Mutating a minibinder against a Janthinobacterium four helix bundle protein

The target was a four helix bundle protein from Janthinobacterium sp. TND4EL3, or possibly one domain of it.

Target sequence: MNHSEHMLTCVAEECSEVAQISLRLAQAANKALRFGLHDGYPDTERTNRNDLVREFNDLVGALEGLQECGVELPGLFDRTAIDAKKAKILKWMEHAESLGTLLR

Starting minibinder sequence: GDDLDEALEDFADLIDDLLDKIKKDGDEKDILKTVLDVVKALKAFLVAIMEKFEKNGSPTARKIADFFIKAIDKAFDKALQ

Computed backbone of the complex, before any changes:
């Protein structure tokens, strides 16, 4: 009983975290589509690209949190596979200007 | 299969599609729109998790899951406009 209620609370909290990250990811992608990956906040290094990077990093953490709560995410979400997929996405975002095709 | 298994497979397929477009130096707007599709897949994934609690849970778990499903639907509709 107590363990089942703890698991439910844990899963709900992590799903809420995944949802928040997903919505911020969508916002960053939409801003990048409209204003470019390097658009951002005055007097900072914060850009839509950096926001996308942060949100993908946070997503990996939240998915790991779901596994720690007991949600089975077989094979697809093991640490090595997640890190490899994340690294490829982040590498593309870091070298976007070398592609020469993004909006400014 | 299970709805969760299907949602997980769809998410994995979209990630692989995103990576393929990046590897082929695909159109950047198409890559970014594929990221939005990943967000849509994450919505379906979260709903599938909550539906498992709803199907297999106590009355309290069902109320919690129903609340989160409705909140997720509302928030994602707003964000993906």
């Amino acid at each position: 009983m107590n363990h089942s209620e703890h698991m439910l609370t844990c899963v709900a909290e992590e799903c809420s975290e995944v949802a928040q990250i997903s919505l911020r990811l969508a916002q960053a992608a939409n801003k990048a589509l409209r204003f470019g990956l390097h658009d951002g906040y005055p007097d900072t290094e914060r850009t839509n690209r950096n926001d996308l990077v942060r949100e993908f990093n946070d997503l990996v953490g939240a998915l790991e949190g779901l596994q720690e709560c007991g949600v089975e995410l077989p094979g697809l979400f093991d640490r090595t596979a997640i890190d490899a997929k994340k690294a490829k996405i982040l590498k593309w975002m870091e070298h976007a200007e070398s592609l020469g095709t993004l909006l400014r | 299969g299970d709805d969760l298994d299907e949602a997980l497979e769809d998410f994995a397929d979209l990630i692989d599609d995103l990576l393929d477009k990046i590897k082929k130096d695909g159109d950047e707007k198409d890559i970014l729109k594929t990221v939005l599709d990943v967000v849509k897949a994450l919505k379906a994934f979260l709903v599938a998790i909550m539906e498992k609690f709803e199907k297999n849970g106590s009355p309290t778990a069902r109320k919690i899951a129903d609340f989160f499903i409705k909140a997720i639907d509302k928030a994602f509709d707003k964000a993906l406009q």

Every structure and every effect on binding described here was computed rather than measured.

Trial 1. With p.Leu42Phe in helix 2 of the binder, predicted affinity fell sharply from that of the starting design. Leu42 had rested against target Leu59, and the variant could not be placed reliably on the target. Phenylalanine kept the position hydrophobic, so the likely problem was fitting a larger, rigid ring into a space suited to leucine. The starting sequence remained the working design.

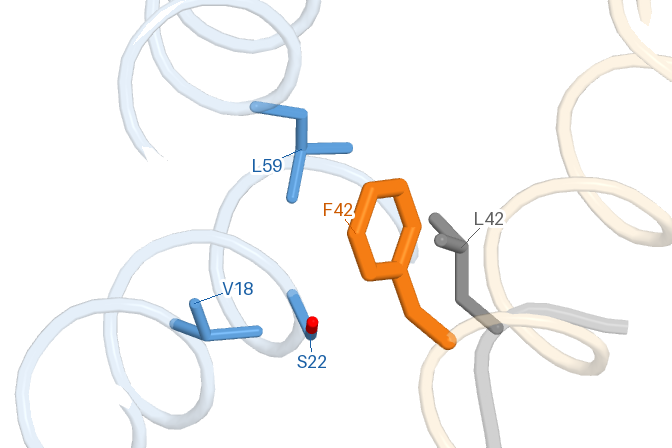
The p.Leu42Phe site beside target Val18, Ser22 and Leu59, with the old side chain in gray, the new one in orange and target residues in blue. Dashes in these pictures mark polar contacts in a single prediction; the text goes by what most predictions agree on, which may be fewer bonds.

Trial 2. The combination of p.Ile22Leu, p.Val39Met, p.Phe68Asp and p.Phe76Tyr was expected to hurt badly and was dropped. Binder Ile22 in helix 1 had touched target Ile89 and Trp92, while Val39 in helix 2 sat against target Ser22, Leu25 and Ala26. In helix 3, Phe68 had covered target Ala12, and Phe76 lay over target Ala19, Ser22 and Leu23. No dependable complex emerged. Putting a charged aspartate on a nonpolar patch, or a long methionine in valine's place, could have been costly, but the effects could not be separated.

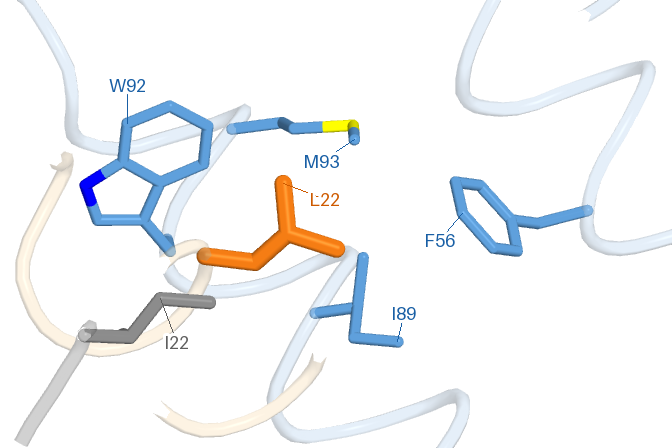
The p.Ile22Leu site, overlaid on the working design's pose, near target Phe56, Ile89, Trp92 and Met93.

Trial 3. Together, p.Leu8Phe, p.Leu32Val, p.Leu36Val and p.Leu80Tyr were predicted to diminish binding greatly, leaving the working design unchanged. Binder Leu8 in helix 1 had met target Leu73, Pro74, Leu76 and Phe77, whereas Leu80 in helix 3 only grazed target Ala26. In helix 2, Leu32 had reached target Ala32 and Leu33, and Leu36 reached target Ala26, Ala29 and Asn30. Valines may have been too short to reach this alanine-rich surface, and they favor helices less than leucines do. With the variant's position uncertain, the new aromatic rings could not be ruled out either.

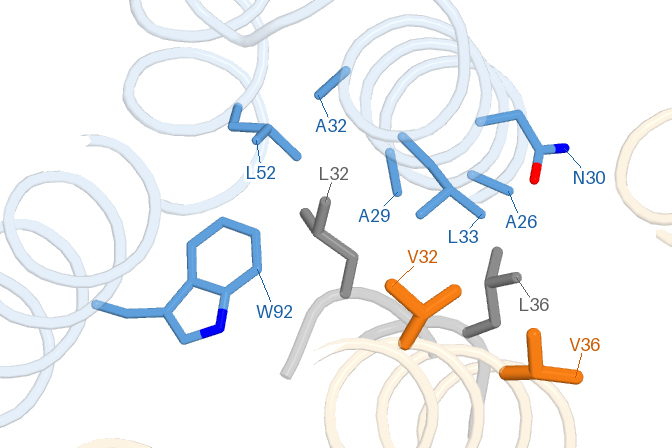
Mutations p.Leu32Val and p.Leu36Val with target residues including Ala26, Ala29, Asn30, Ala32 and Leu33.

Trial 4. After p.Glu28Thr in helix 2, predicted affinity was about the same, and the working design kept glutamate. Glu28 had lain against target Thr101 and Leu102, hydrogen bonding to the former and to the backbone of the latter. The shorter threonine merely brushed target Ala96, and the salt bridge from binder Asp16 to target Lys85 also disappeared. The lack of a clear penalty suggested that these polar contacts contributed little, as often happens where water competes for them.

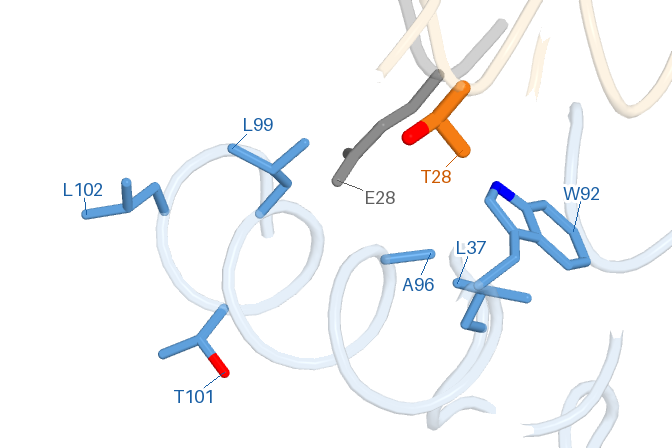
The p.Glu28Thr site among target Leu37, Trp92, Ala96, Leu99, Thr101 and Leu102.

Trial 5. Pairing p.Phe11Trp with p.Asp16Tyr in helix 1 made predicted affinity fall steeply, so neither was kept. Phe11 had nestled against target Leu76 and Phe77, and Asp16 had paired with target Lys85. The variant gave no trustworthy arrangement to inspect. Since that salt bridge had vanished at no evident cost in trial 4, the bulk of the new side chains seemed a likelier cause than the lost charge pair.

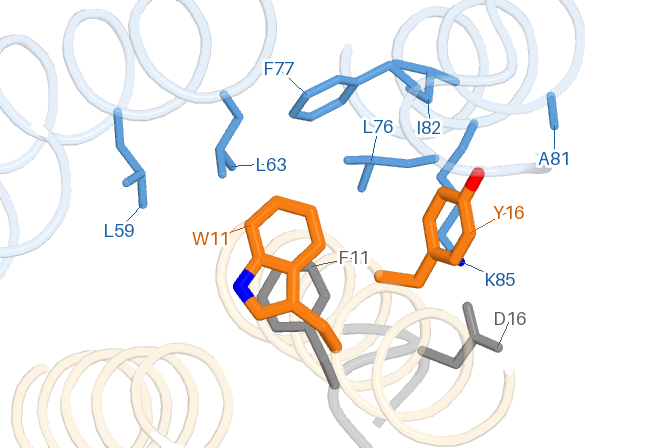
Mutations p.Phe11Trp and p.Asp16Tyr near target Leu59, Leu63, Leu76, Phe77 and Lys85.

Trial 6. On its own, p.Phe76Tyr in helix 3 was predicted to boost binding, and it entered the working design. Phenylalanine had lain over target Ala19, Ser22 and Leu23. Tyrosine still covered the alanine and leucine, and now hydrogen bonded to the serine. A ring with a hydroxyl tip apparently suited this mostly nonpolar patch with a hydroxyl of its own. The result also pointed to the other mutations as the probable trouble in trial 2.

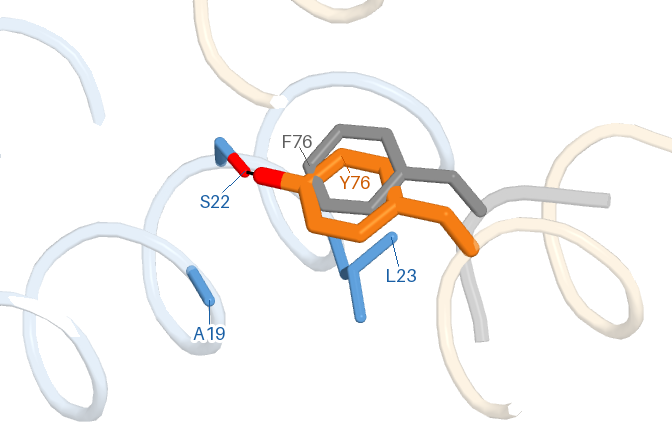
The p.Phe76Tyr site with target Ala19, Ser22 and Leu23.

Trial 7. Adding p.Ile49Phe and p.Leu80Asn was expected to hurt severely, and both were discarded. Ile49 in helix 2 had pressed against target Cys15, while Leu80 in helix 3 had only skimmed target Ala26. New contacts could not be assigned with confidence. The phenylalanine may have crowded the interface, or asparagine, a poor helix former, may have loosened the end of the binder.

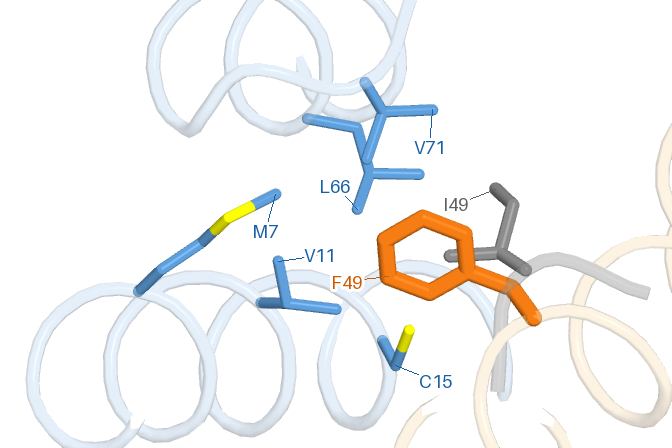
The p.Ile49Phe site near target Met7, Val11, Cys15, Leu66 and Val71.

Trial 8. With p.Asp16Glu, p.Leu19Val, p.Leu36Glu and p.Met50Arg, predicted affinity fell far below that of the working design, which was retained. In helix 1, Asp16 had formed its salt bridge to target Lys85, and Leu19 had leaned on target Lys85, Lys88 and Ile89. In helix 2, Leu36 had covered target Ala26, Ala29 and Asn30, and Met50 had met target Ala12 and Cys15. The variant had no well-defined binding mode. The new charges at binder positions 36 and 50 were plausible culprits, because neither patch offered an opposite charge.

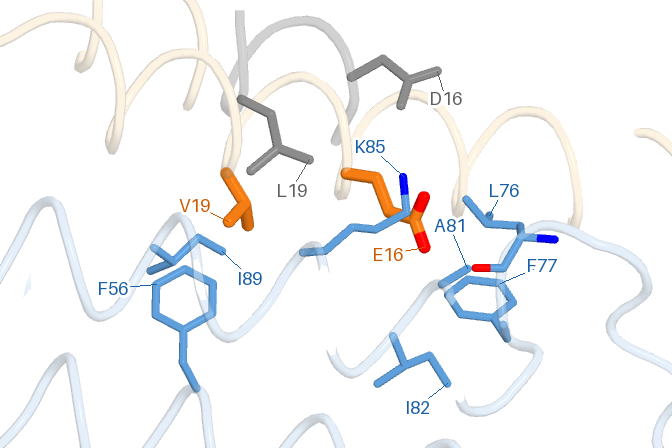
Mutations p.Leu19Val and p.Asp16Glu, overlaid on the working design's pose, near target Phe56, Ile82, Lys85 and Ile89.

Trial 9. The pair p.Leu36Phe and p.Phe53His, both in helix 2, was predicted to diminish binding drastically and was set aside. Leu36 had fitted against target Ala26, Ala29 and Asn30, and Phe53 against target Met7, Leu8 and Val11. How the variant would dock was unclear. A ring at position 36 might have held the helices apart, while the more polar histidine might have matched its hydrophobic neighbors poorly.

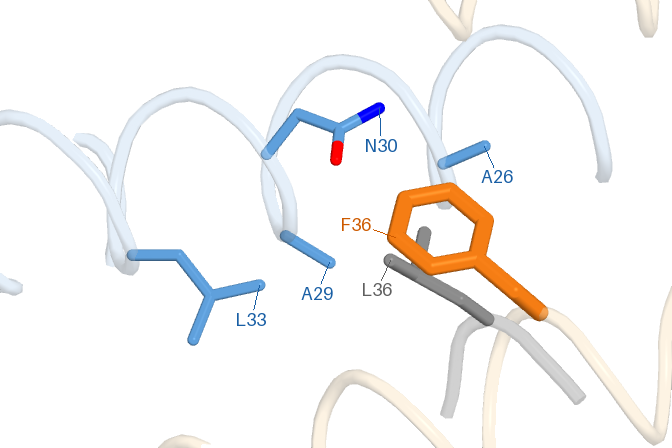
The p.Leu36Phe site, overlaid on the working design's pose, with target Ala26, Ala29, Asn30 and Leu33.

Trial 10. Combining p.Leu36Tyr and p.Leu46Val in helix 2 was expected to hurt greatly, and neither was carried forward. Leu36 had occupied the patch around target Ala29, and Leu46 had reached target Cys15, Val18 and Ala19. No reliable complex was obtained, perhaps because one side chain grew too large or the other too short. Every replacement of binder Leu36 so far had fared badly, though always alongside other mutations.

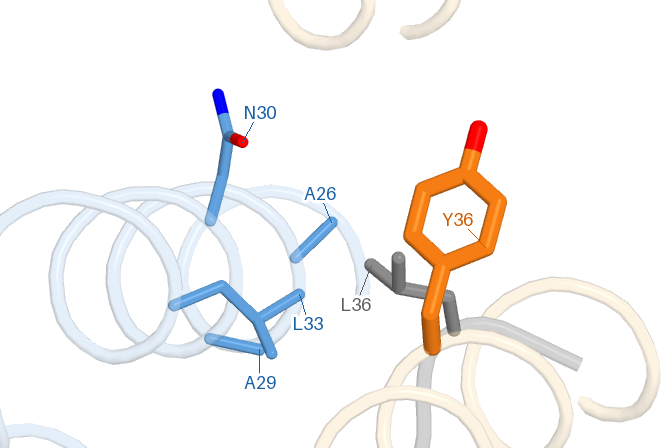
The p.Leu36Tyr site beside target Ala26, Ala29, Asn30 and Leu33.

Trial 11. When p.Glu28Ile and p.Ile31Asn were made early in helix 2, predicted affinity fell heavily, and the pair was rejected. In the working design, Glu28 now lay against target Leu37, and Ile31 against target Trp92. The variant's placement was too uncertain to interpret. Position 28 had tolerated threonine, so suspicion fell more on the polar asparagine facing the tryptophan ring, although that mutation was not tested alone.

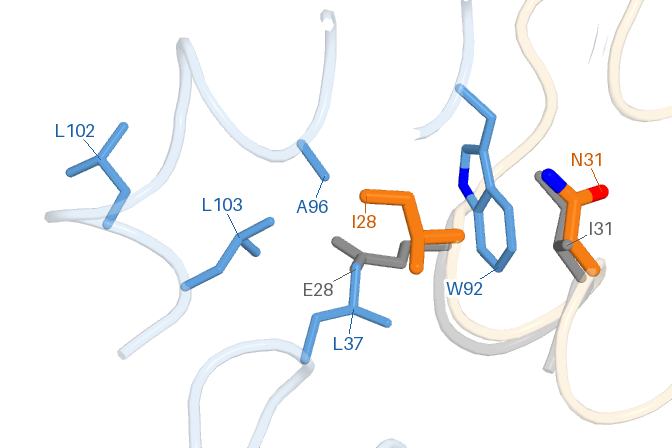
Mutations p.Glu28Ile and p.Ile31Asn near target Leu37, Trp92, Ala96 and Leu102.

Trial 12. Together, p.Ala12Lys in helix 1 and p.Val35Ile in helix 2 were expected to help, and both joined Tyr76 in the working design. Lys12 kept alanine's contact with target Leu76 and was long enough to hydrogen bond to the backbone of Pro74 in the same target loop. Val35 had touched target Leu25, Ala29 and Phe56, of which Ile35 retained only Leu25, but binder Leu32 gained contacts with target Ala29 and Trp92. The benefit could have come from the hydrogen bond, the rearranged packing or both.

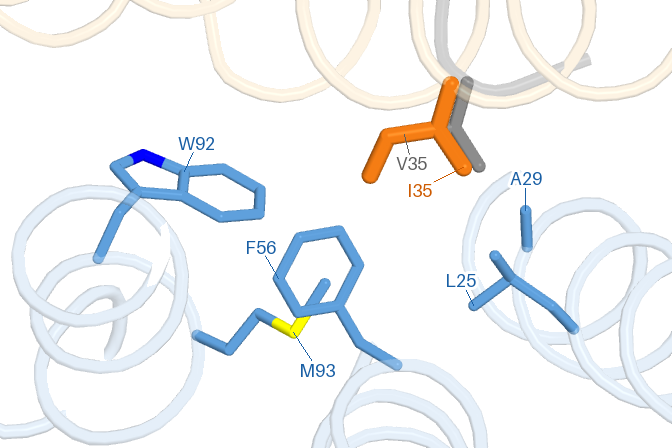
The p.Val35Ile site among target Leu25, Ala29, Phe56, Trp92 and Met93.

Trial 13. The mutation p.Lys33Pro in helix 2 was predicted to diminish binding and was not adopted. Proline touched target Leu33 just as lysine had. The losses appeared in helix 1, where binder Leu18 and Ile22 no longer met target Ile89, and Asp16 lost its salt bridge to target Lys85. Proline lacks the backbone hydrogen needed for helical hydrogen bonding, so it may have bent helix 2 and shifted the neighboring helix.

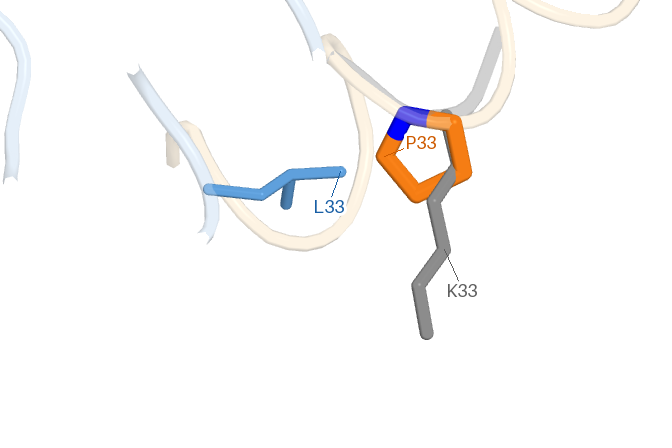
The binder's p.Lys33Pro site next to target Leu33.

Trial 14. With p.Lys40Arg, p.Lys43His and p.Glu54Ala in helix 2, plus p.Asn56Pro in the following loop, predicted affinity rose, and all four entered the working design. None of these positions had touched the target consistently, and afterward only Ala54 made a glancing contact, with target Leu8. Elsewhere, binder Phe53 traded target Leu8 for Val71, and binder Ile72 reached target Cys15. Binder Leu8 lost target Leu76, and binder Ile15 lost target Lys85. These exchanges did not clearly explain the gain. A stiffer loop or a more stable helix was possible, but no single mutation could be credited.

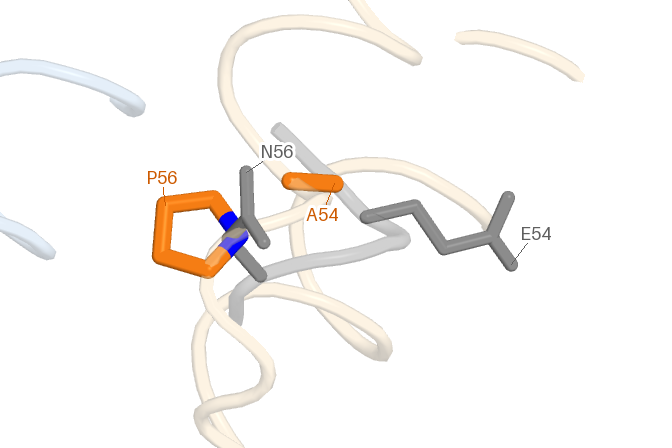
Mutations p.Glu54Ala and p.Asn56Pro, with no target residue near enough to be drawn.

Trial 15. The mutation p.Phe53Thr near the end of helix 2 left predicted affinity essentially level, so phenylalanine stayed. The ring had touched target Met7, Val11 and Val71. Threonine instead met target Leu8 and Val11, and binder Met50 also came against target Val11. That repacking may have compensated for the smaller side chain, and it suggested that losing phenylalanine was not enough to explain trial 9.

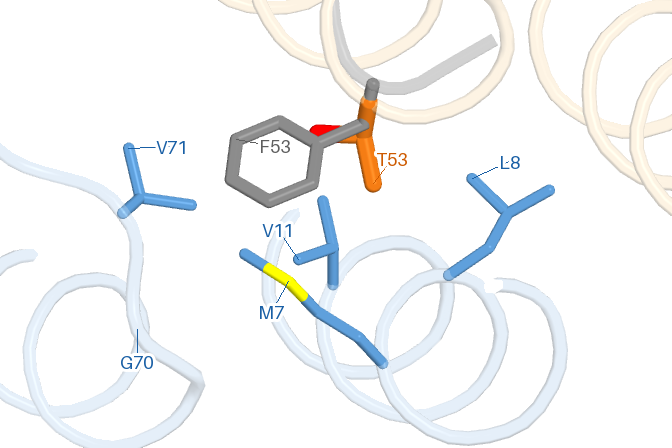
The p.Phe53Thr site with target Met7, Leu8, Val11, Gly70 and Val71.

Trial 16. The set p.Lys12Arg, p.Lys33Glu, p.Phe45His and p.Tyr76Arg was predicted to diminish binding severely and was abandoned. Lys12 in helix 1 had bonded to the backbone of target Pro74 and by now lay against target Gly75. In helix 2, Lys33 had touched target Leu33, and Phe45 target Leu73. Tyr76 in helix 3 had covered target Ala19 and Leu23 while bonding to Ser22. The variant found no convincing fit. Putting polar or charged groups where the aromatic rings had met leucines was a plausible, unproven cause.

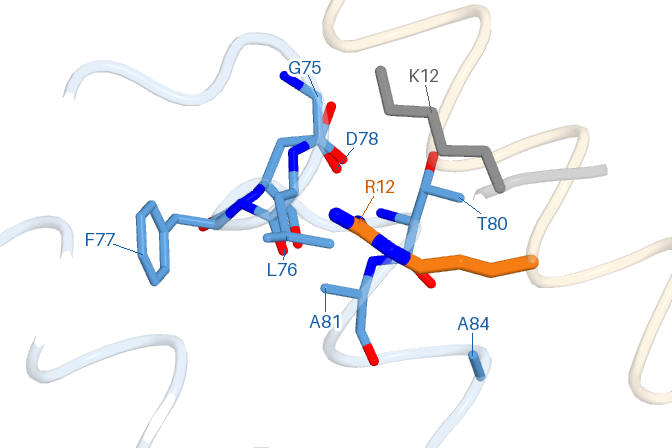
The p.Lys12Arg site, overlaid on the working design's pose, near target Gly75, Leu76, Phe77 and Asp78.

The best design overall came from trial 14. It carried p.Ala12Lys, p.Val35Ile, p.Lys40Arg, p.Lys43His, p.Glu54Ala, p.Asn56Pro and p.Phe76Tyr. It was predicted to bind far better than the starting design, and its interface was modelled with confidence.

Final minibinder sequence: GDDLDEALEDFKDLIDDLLDKIKKDGDEKDILKTILDVVRALHAFLVAIMEKFAKPGSPTARKIADFFIKAIDKAYDKALQ

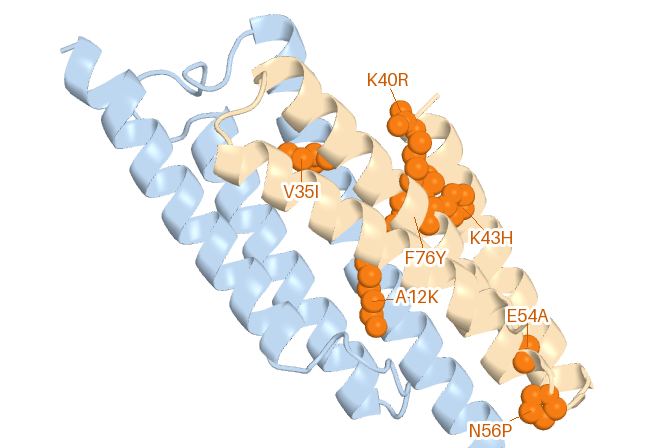
The whole final complex, with the target in pale blue, the binder in pale orange and side chains that differ from the start as orange spheres.

Against this target, the predictions favored a closely fitted hydrophobic stripe along binder helix 2. Binder Leu32, Ile35, Leu36 and Val39 covered the target helix from Ser22 to Leu33, and binder Leu42, Leu46, Ile49 and Met50 continued across target Ala12, Cys15, Val18, Ala19 and Leu59. Aliphatic side chains of about these sizes were preferred. Beside the stripe, binder Phe11 and Phe45 met leucines of the target loop, and binder Phe68 covered target Ala12.

The clearest single predicted gain was tyrosine at binder position 76, which combined packing with a hydrogen bond to target Ser22. Lys12 with Ile35, and the mutations of trial 14, were supported only as groups. Binder positions 28 and 53 each tolerated threonine. The predictions disfavored phenylalanine at binder position 42 and proline at position 33 within helix 2. Less certainly, because those mutations came in combinations, they also argued against other rings along the stripe, shortening its leucines to valine, and placing charged or strongly polar groups on the target's nonpolar patches.